The target was Alkyl hydroperoxide reductase subunit C/Thiol specific antioxidant domain-containing protein, from ecological metagenomes.

Target sequence: MILYVNEGAGCGSCTQQMALIEQEPGFAAAGITVLPIVMNTAAQIQPDLDRFGVTTPYLLDDGTVSKAYDTLDKGMHPGLPGHGFVLIDADGNQVWEGNYPSMWLDPAELLNEATSRL

Starting minibinder sequence: DLLMELKKILKEVAEEYSDEYTFKDDHYTLETKKYKSIKQFRIIHKDGDSIFILGFEKKNGDLDPYVQSPSIREVEVPLDDIREYVKNLINQ

Folding the sequences together gives this model.
Amino acid sequence: MILYVNEGAGCGSCTQQMALIEQEPGFAAAGITVLPIVMNTAAQIQPDLDRFGVTTPYLLDDGTVSKAYDTLDKGMHPGLPGHGFVLIDADGNQVWEGNYPSMWLDPAELLNEATSRL
Amino acid sequence: DLLMELKKILKEVAEEYSDEYTFKDDHYTLETKKYKSIKQFRIIHKDGDSIFILGFEKKNGDLDPYVQSPSIREVEVPLDDIREYVKNLINQ
């Protein structure tokens, strides 16, 4: 499983990232779930999801998850997560993480990080 | 092509401030039911914050540019205004 922790509502680049991950067939083919996680209410994030055509359900974090994975203050805006990915194996262990201040990671590169470690 | 015009404007702005900024176009074109394409461009500061520009091209060819930076959330900026808007963000 990949946790995708990002800046959420108002970060168009972050939502475009998820739209392009959703269109990458390699994740489903490898049995890898990508879970997008934002510190927003449903009302705050849903317009961004609609705008970019994202259909994957988002996990709505109150900050607990973002703090637990040390993702806060690593992006454009203080108090929000950066553009981060956490790889969790079948035993529930974190086996990789990446933070991308550019607000972009090629879905093929993300897939390679996951498949090379699982 | 209004996306190519947007790209040209952003390259020119970055070149004007080339001591501190570079232009990058490294994002894929995304097509949705509503948009013919969505592209991102970046004006990257060598030691600081970058400016992100999203271009939303409608099916009819109209373009809605949006600008993001650490000092603003996402703001719609018409194509005719984008050059001066981005220059003002750089010079803040």
């Amino acid at each position: 499983m990949i946790l995708y922790v990002n800046e959420g509502a108002g970060c168009g680049s972050c939502t475009q990232q998820m739209a392009l991950i959703e269109q990458e067939p390699g994740f489903a083919a490898a049995g890898i779930t990508v879970l997008p996680i934002v510190m927003n209410t449903a009302a705050q994030i849903q317009p961004d999801l609609d705008r970019f055509g994202v259909t994957t359900p988002y996990l709505l974090d109150d900050g607990t998850v973002s703090k637990a994975y040390d993702t806060l203050d690593k992006g454009m805006h203080p108090g929000l997560p950066g553009h981060g990915f956490v790889l969790i194996d079948a035993d529930g262990n974190q086996v990789w993480e990446g933070n991308y201040p550019s607000m972009w990671l090629d879905p093929a590169e993300l897939l390679n990080e996951a498949t090379s470690r699982l | 092509d209004l996306l190519m015009e947007l790209k040209k404007i952003l390259k020119e702005v970055a070149e004007e401030y080339s001591d501190e900024y570079t232009f990058k176009d490294d994002h894929y074109t995304l097509e949705t039911k509503k948009y013919k394409s969505i592209k991102q461009f970046r004006i990257i500061h060598k030691d600081g914050d970058s400016i992100f520009i999203l271009g939303f091209e409608k099916k009819n060819g109209d373009l809605d540019p949006y600008v993001q930076s650490p000092s603003i959330r996402e703001v719609e900026v018409p194509l005719d205004d984008i050059r001066e808007y981005v220059k003002n963000l750089i010079n803040q």

All structures and outcomes below were predicted by modeling, and none was tested experimentally.

In the first trial, I38->L was predicted to reduce binding. Binder I38, on strand 2, had packed against target F52 and formed a backbone hydrogen bond to target Q16. The variant could not be placed reliably, so the cause was uncertain, although isoleucine's β-branched shape generally suits strands better.

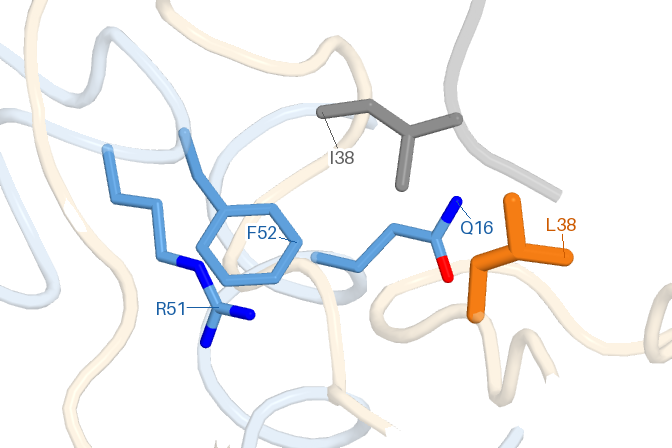
I38->L overlaid on the earlier pose near target Q16, R51 and F52, with the old side chain gray, the new one orange and target residues blue. Dashes in these pictures mark polar contacts in a single prediction; the description keeps to bonds found in a majority of the models.

With P70->A, the modeled complex stayed about as stable as before, and the starting design remained the incumbent. Both side chains only grazed target M76 and H77, suggesting that this loop position contributed little.

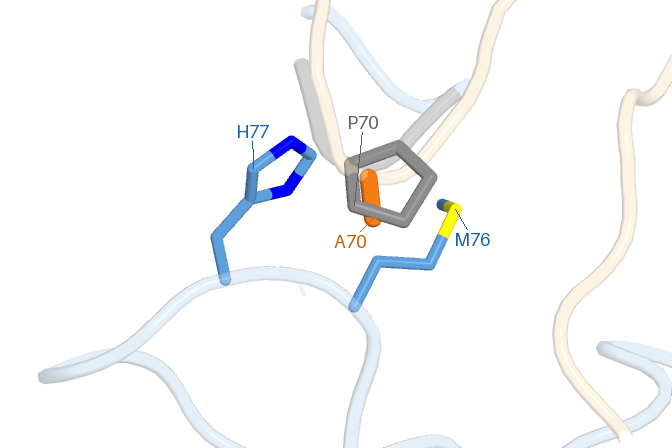
P70->A beside target M76 and H77.

Modeling suggested that, upon L54->P, the binder lost affinity for the target. Binder L54 had rested against target G12 from strand 3. No dependable pose emerged with proline, which lacks a backbone NH and may have distorted the strand.

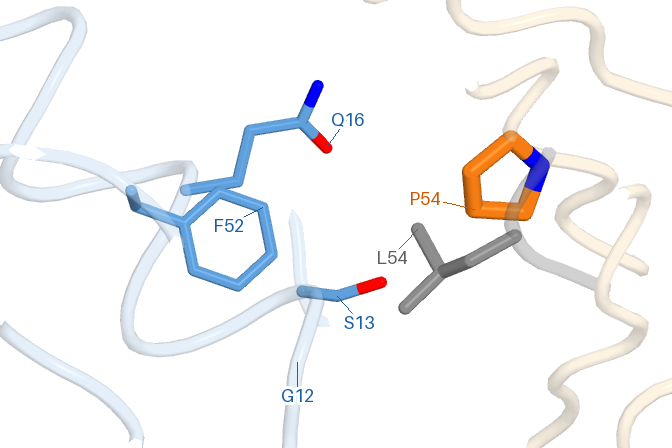
L54->P with target G12, S13, Q16 and F52.

The L54->F + Y66->W change was predicted to help binding and gave a new incumbent. Binder F54 reached beyond target G12 to S13 and F52, while W66, on strand 4, lay against target R51 as tyrosine had. Hydrogen bonds from binder Y28 to target D106 and from binder Q40 to target S13 were lost. Broader packing plausibly compensated, but this trial did not separate the two replacements.

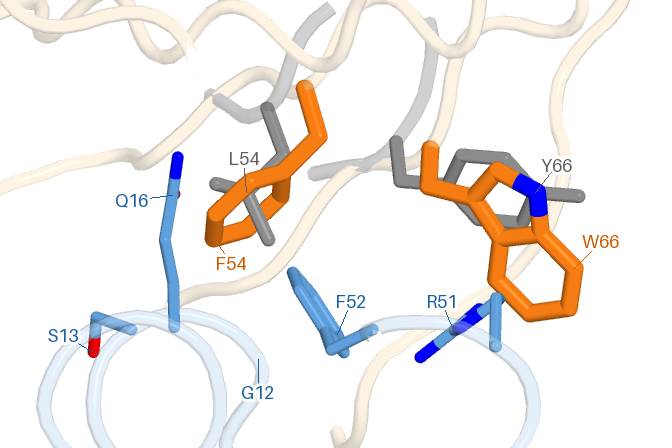
L54->F + Y66->W with target G12, S13, Q16, R51 and F52.

In this binder, L30->F sharply reduced predicted binding. In the starting design, this loop leucine had contacted target A19, L20 and F52. Phenylalanine yielded no trustworthy complex, leaving it unclear why another hydrophobic side chain fared so poorly.

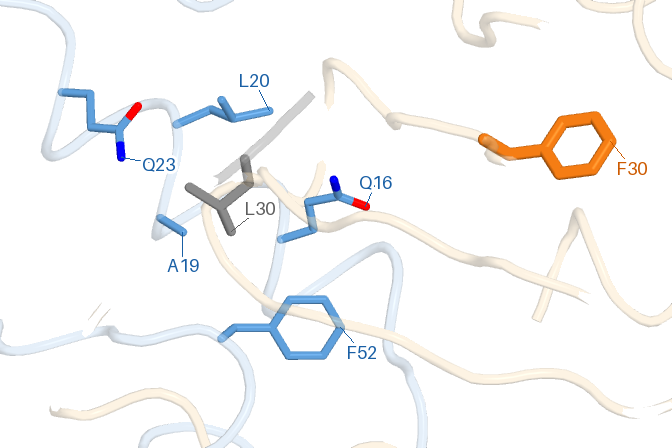
L30->F overlaid on the earlier pose near target Q16, A19, L20, Q23 and F52.

Owing to F56->L, the modeled complex weakened greatly, and its arrangement became uncertain. Binder F56, on strand 3, had packed against target R51 and F52. A flat aromatic ring can lie against both arginine and phenylalanine, which leucine probably could not reproduce.

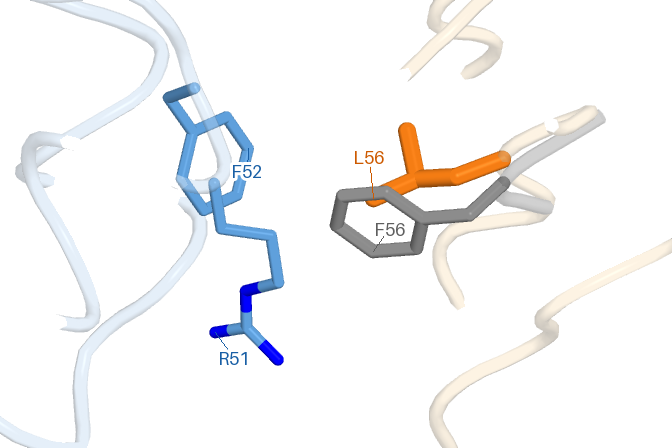
F56->L overlaid on the earlier pose near target R51 and F52.

Modeling suggested that, upon I72->L + E74->F, the binder lost much of its affinity. In this binder loop, I72 had only brushed target H77, whereas E74 had contacted target G10 and formed a salt bridge with R51, despite the like-charged target D48 nearby. Removing the salt bridge was a plausible cause, but neither replacement was isolated and no reliable pose was obtained.

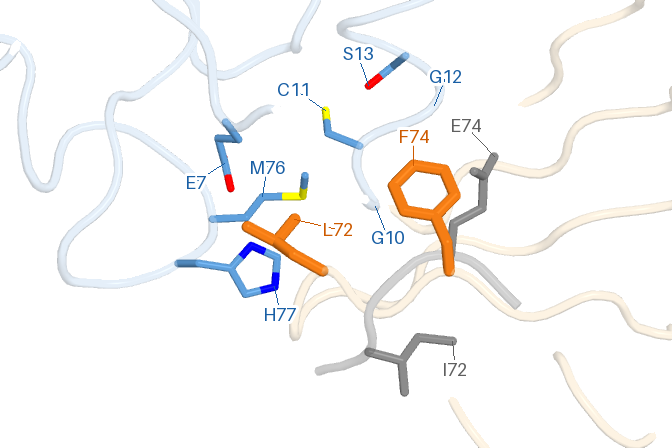
I72->L + E74->F overlaid on the earlier pose near target E7, G10, C11, G12, S13, M76 and H77.

The Y28->V change was predicted to hurt binding severely. From its loop, binder Y28 had covered target Q16, L20 and W104. The variant's position was unresolved, but valine was probably too short to span that surface.

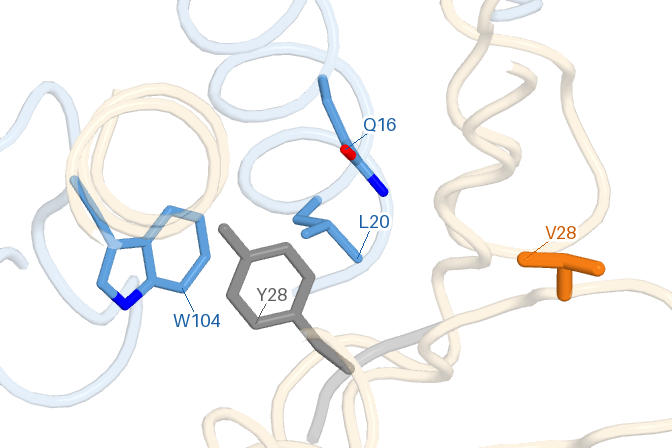
Y28->V overlaid on the earlier pose near target Q16, L20 and W104.

In the next trial, I38->R + R42->M greatly reduced computed binding and left no credible pose. On strand 2, binder I38 had packed against target F52, and R42 had hydrogen-bonded to the backbone of target S102. The pair put a charge at a hydrophobic contact and removed a hydrogen-bond donor, either of which could have been costly.

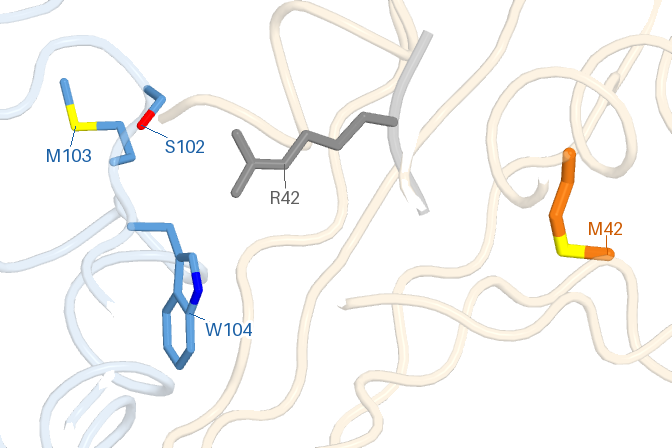
R42->M overlaid on the earlier pose near target S102, M103 and W104.

With T32->L + R73->S, the predicted complex became far weaker and could not be positioned with confidence. Both replacements lay in binder loops, where T32 had touched target F52 and R73 had packed against target G10 and H77 while hydrogen-bonding to the A9 backbone. Serine likely lacked arginine's reach, though the leucine may also have contributed.

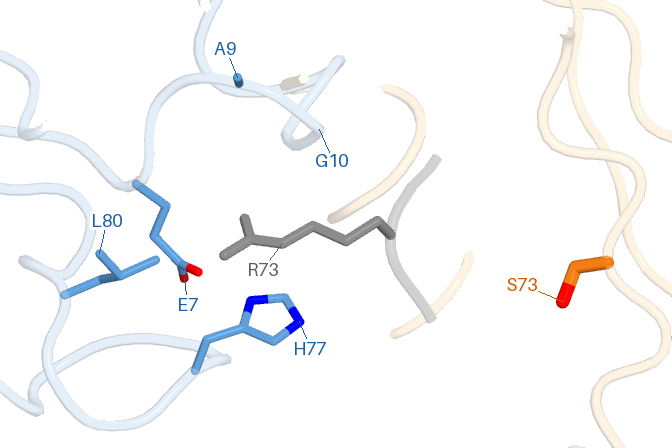
R73->S overlaid on the earlier pose near target E7, A9, G10, H77 and L80.

Modeling suggested that, upon F54->L + F56->I, the binder suffered a large loss of affinity. Together, these strand 3 rings had covered target G12, S13, R51 and F52. No convincing complex was found, perhaps because the smaller aliphatic side chains left this surface poorly filled.

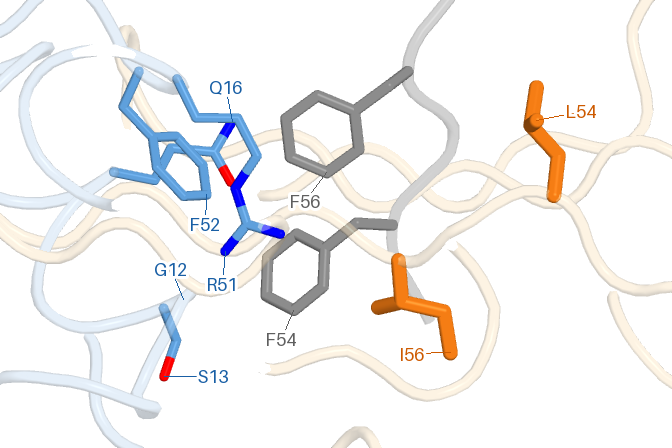
F54->L + F56->I overlaid on the earlier pose near target G12, S13, Q16, R51 and F52.

The F54->L change alone was predicted to hurt binding. Leucine kept its contacts with target G12 and F52 but no longer reached S13, and a restored hydrogen bond from binder Q40 to target S13 did not make up the difference. Because binder W66 was retained, this trial showed that F54 itself contributed, probably by fitting closely against the small target residues.

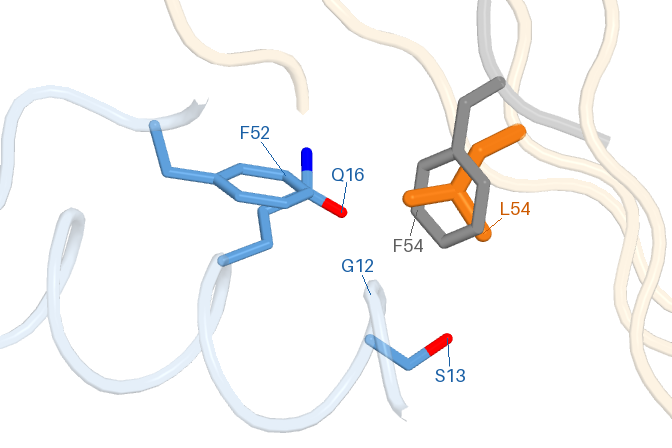
F54->L with target G12, S13, Q16 and F52.

In this binder, Q40->M boosted predicted binding, and the variant became the incumbent. On strand 2, glutamine had made only marginal contact with target S13 and Q16, whereas methionine packed against Q16 and W104. Binder F52 also gained contact with target W104, and binder F54 with target Q16. A flexible nonpolar chain apparently suited the tryptophan surface, outweighing losses that included the backbone hydrogen bond from binder I38 to target Q16.

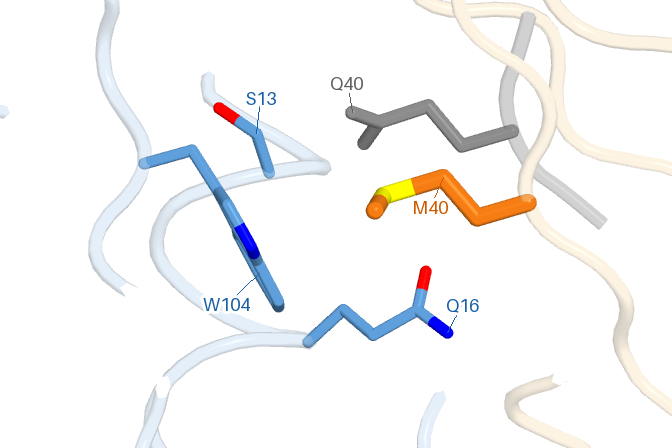
Q40->M with target S13, Q16 and W104.

Owing to L30->Y, the modeled complex strengthened, and this replacement was also carried forward. Tyrosine kept leucine's contacts with target Q16, A19 and L20, extended to Q23 and hydrogen-bonded to the backbone of target F52, although binder Y28 lost contact with target W104. Since phenylalanine had fared badly here, the hydroxyl may have been decisive, but that earlier variant also lacked M40.

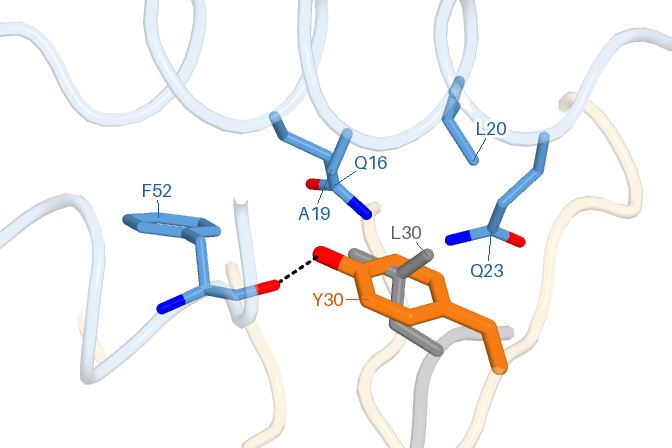
L30->Y with target Q16, A19, L20, Q23 and F52.

Modeling suggested that, upon F56->I, the binder lost much of its affinity for the target. Isoleucine still touched target R51 but not F52. As with leucine, an aliphatic side chain seemed unable to stand in for the ring.

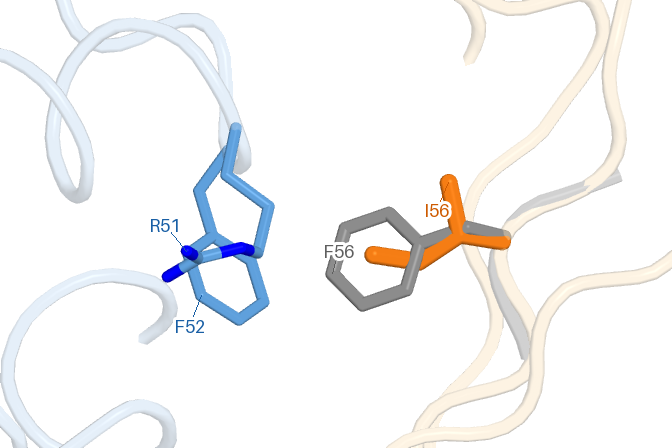
F56->I with target R51 and F52.

The E74->D change was predicted to be roughly neutral for binding and was not retained. Aspartate preserved the salt bridge to target R51 and the backbone hydrogen bond with target G10, remained near target D48, and packed against G10 instead of target F52. Charge therefore appeared to matter more than length.

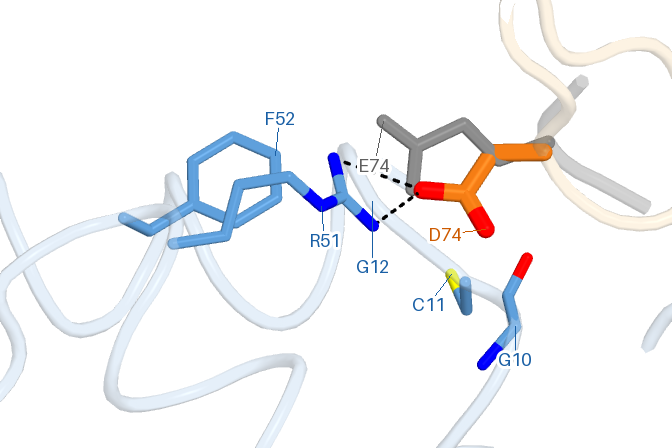
E74->D with target G10, C11, G12, R51 and F52.

In the following trial, Q68->M reduced predicted binding. Binder Q68, on strand 4, had packed against target C11 and hydrogen-bonded to the backbone of G12 and S13 and to the S13 side chain. Methionine packed more widely, against target C11, G12, S13, M76 and M103, but formed none of these bonds. The site evidently favored a matched polar group over added hydrophobic contact.

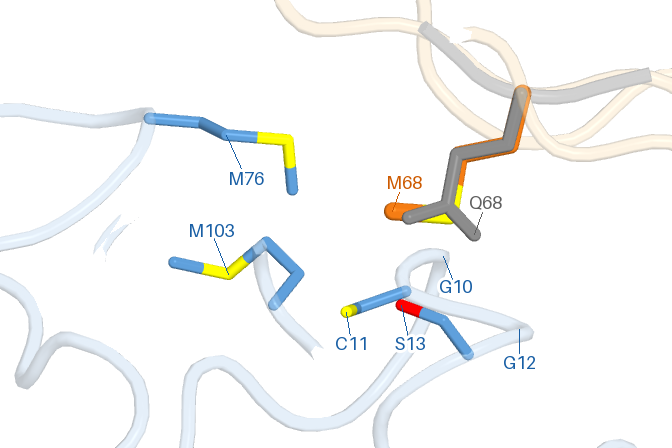
Q68->M with target G10, C11, G12, S13, M76 and M103.

Owing to F56->W, the computed complex weakened greatly. Tryptophan still packed against target R51 and F52, but binder W66 lost contact with R51 and binder Y28 with target P107. The larger ring may have displaced its neighbors, implying that this position needed phenylalanine's size as well as its aromaticity.

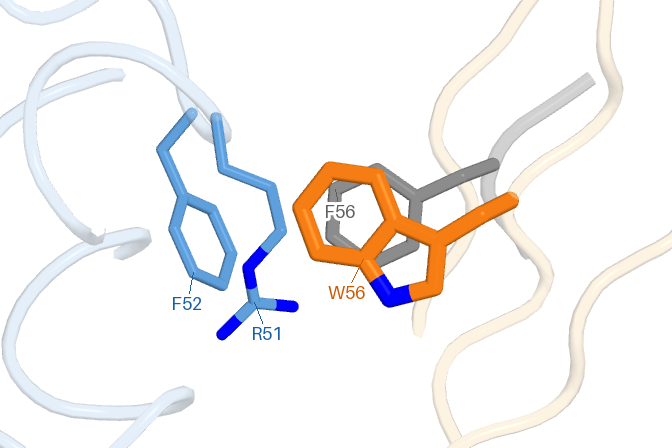
F56->W with target R51 and F52.

Modeling suggested that, upon Q68->K, the binder's affinity fell steeply. Lysine kept only the contact with target C11, and the backbone hydrogen bond between binder E74 and target G10 disappeared as well. Like methionine, lysine cannot accept hydrogen bonds as an amide does, and its positive charge may have added a further penalty.

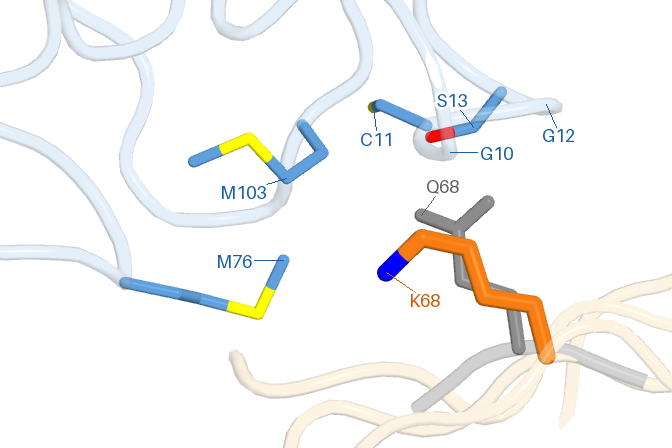
Q68->K with target G10, C11, G12, S13, M76 and M103.

The best design carried L30->Y + Q40->M + L54->F + Y66->W. It was predicted to bind far better than the starting design, with a confidently modeled interface.

Final sequence: DLLMELKKILKEVAEEYSDEYTFKDDHYTYETKKYKSIKMFRIIHKDGDSIFIFGFEKKNGDLDPWVQSPSIREVEVPLDDIREYVKNLINQ

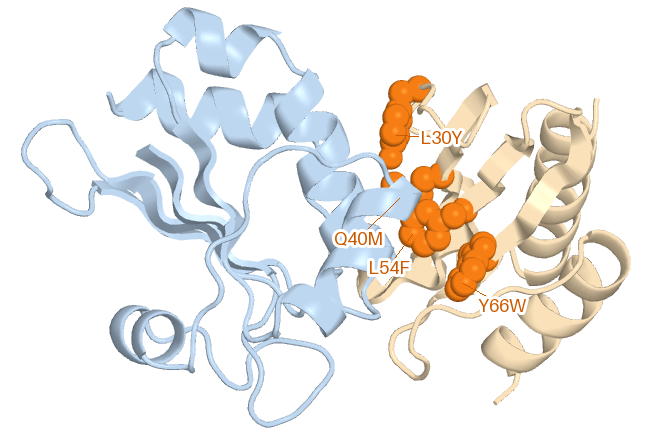
The final complex, with the target pale blue, the binder pale orange and side chains differing from the start shown as orange spheres.

Overall, the predictions favored closely fitted aromatic packing supported by specific polar contacts. Binder F54 covered target G12, S13, Q16 and F52, and binder F56 lay against target R51 and F52. Binder W66 also contacted R51, though its advantage over tyrosine was not established. Tyrosines suited binder positions 28 and 30, where both met target L20 and hydrogen-bonded to target D106 and the F52 backbone, respectively. Methionine was preferred at binder position 40, joining binder F52 against target W104, and isoleucine at position 38. The polar contacts called for glutamine at binder position 68, facing target G12 and S13, and apparently an acidic residue of either length at position 74, facing target R51. Binder R42 and R73 also contacted the target but were replaced only in pairs, so their individual importance remained uncertain.

The predictions disfavored smaller aliphatic residues at binder positions 28, 54 and 56, proline in strand 3, tryptophan at 56, phenylalanine at 30, leucine at 38, and replacing the amide at 68 with a nonpolar or positively charged side chain.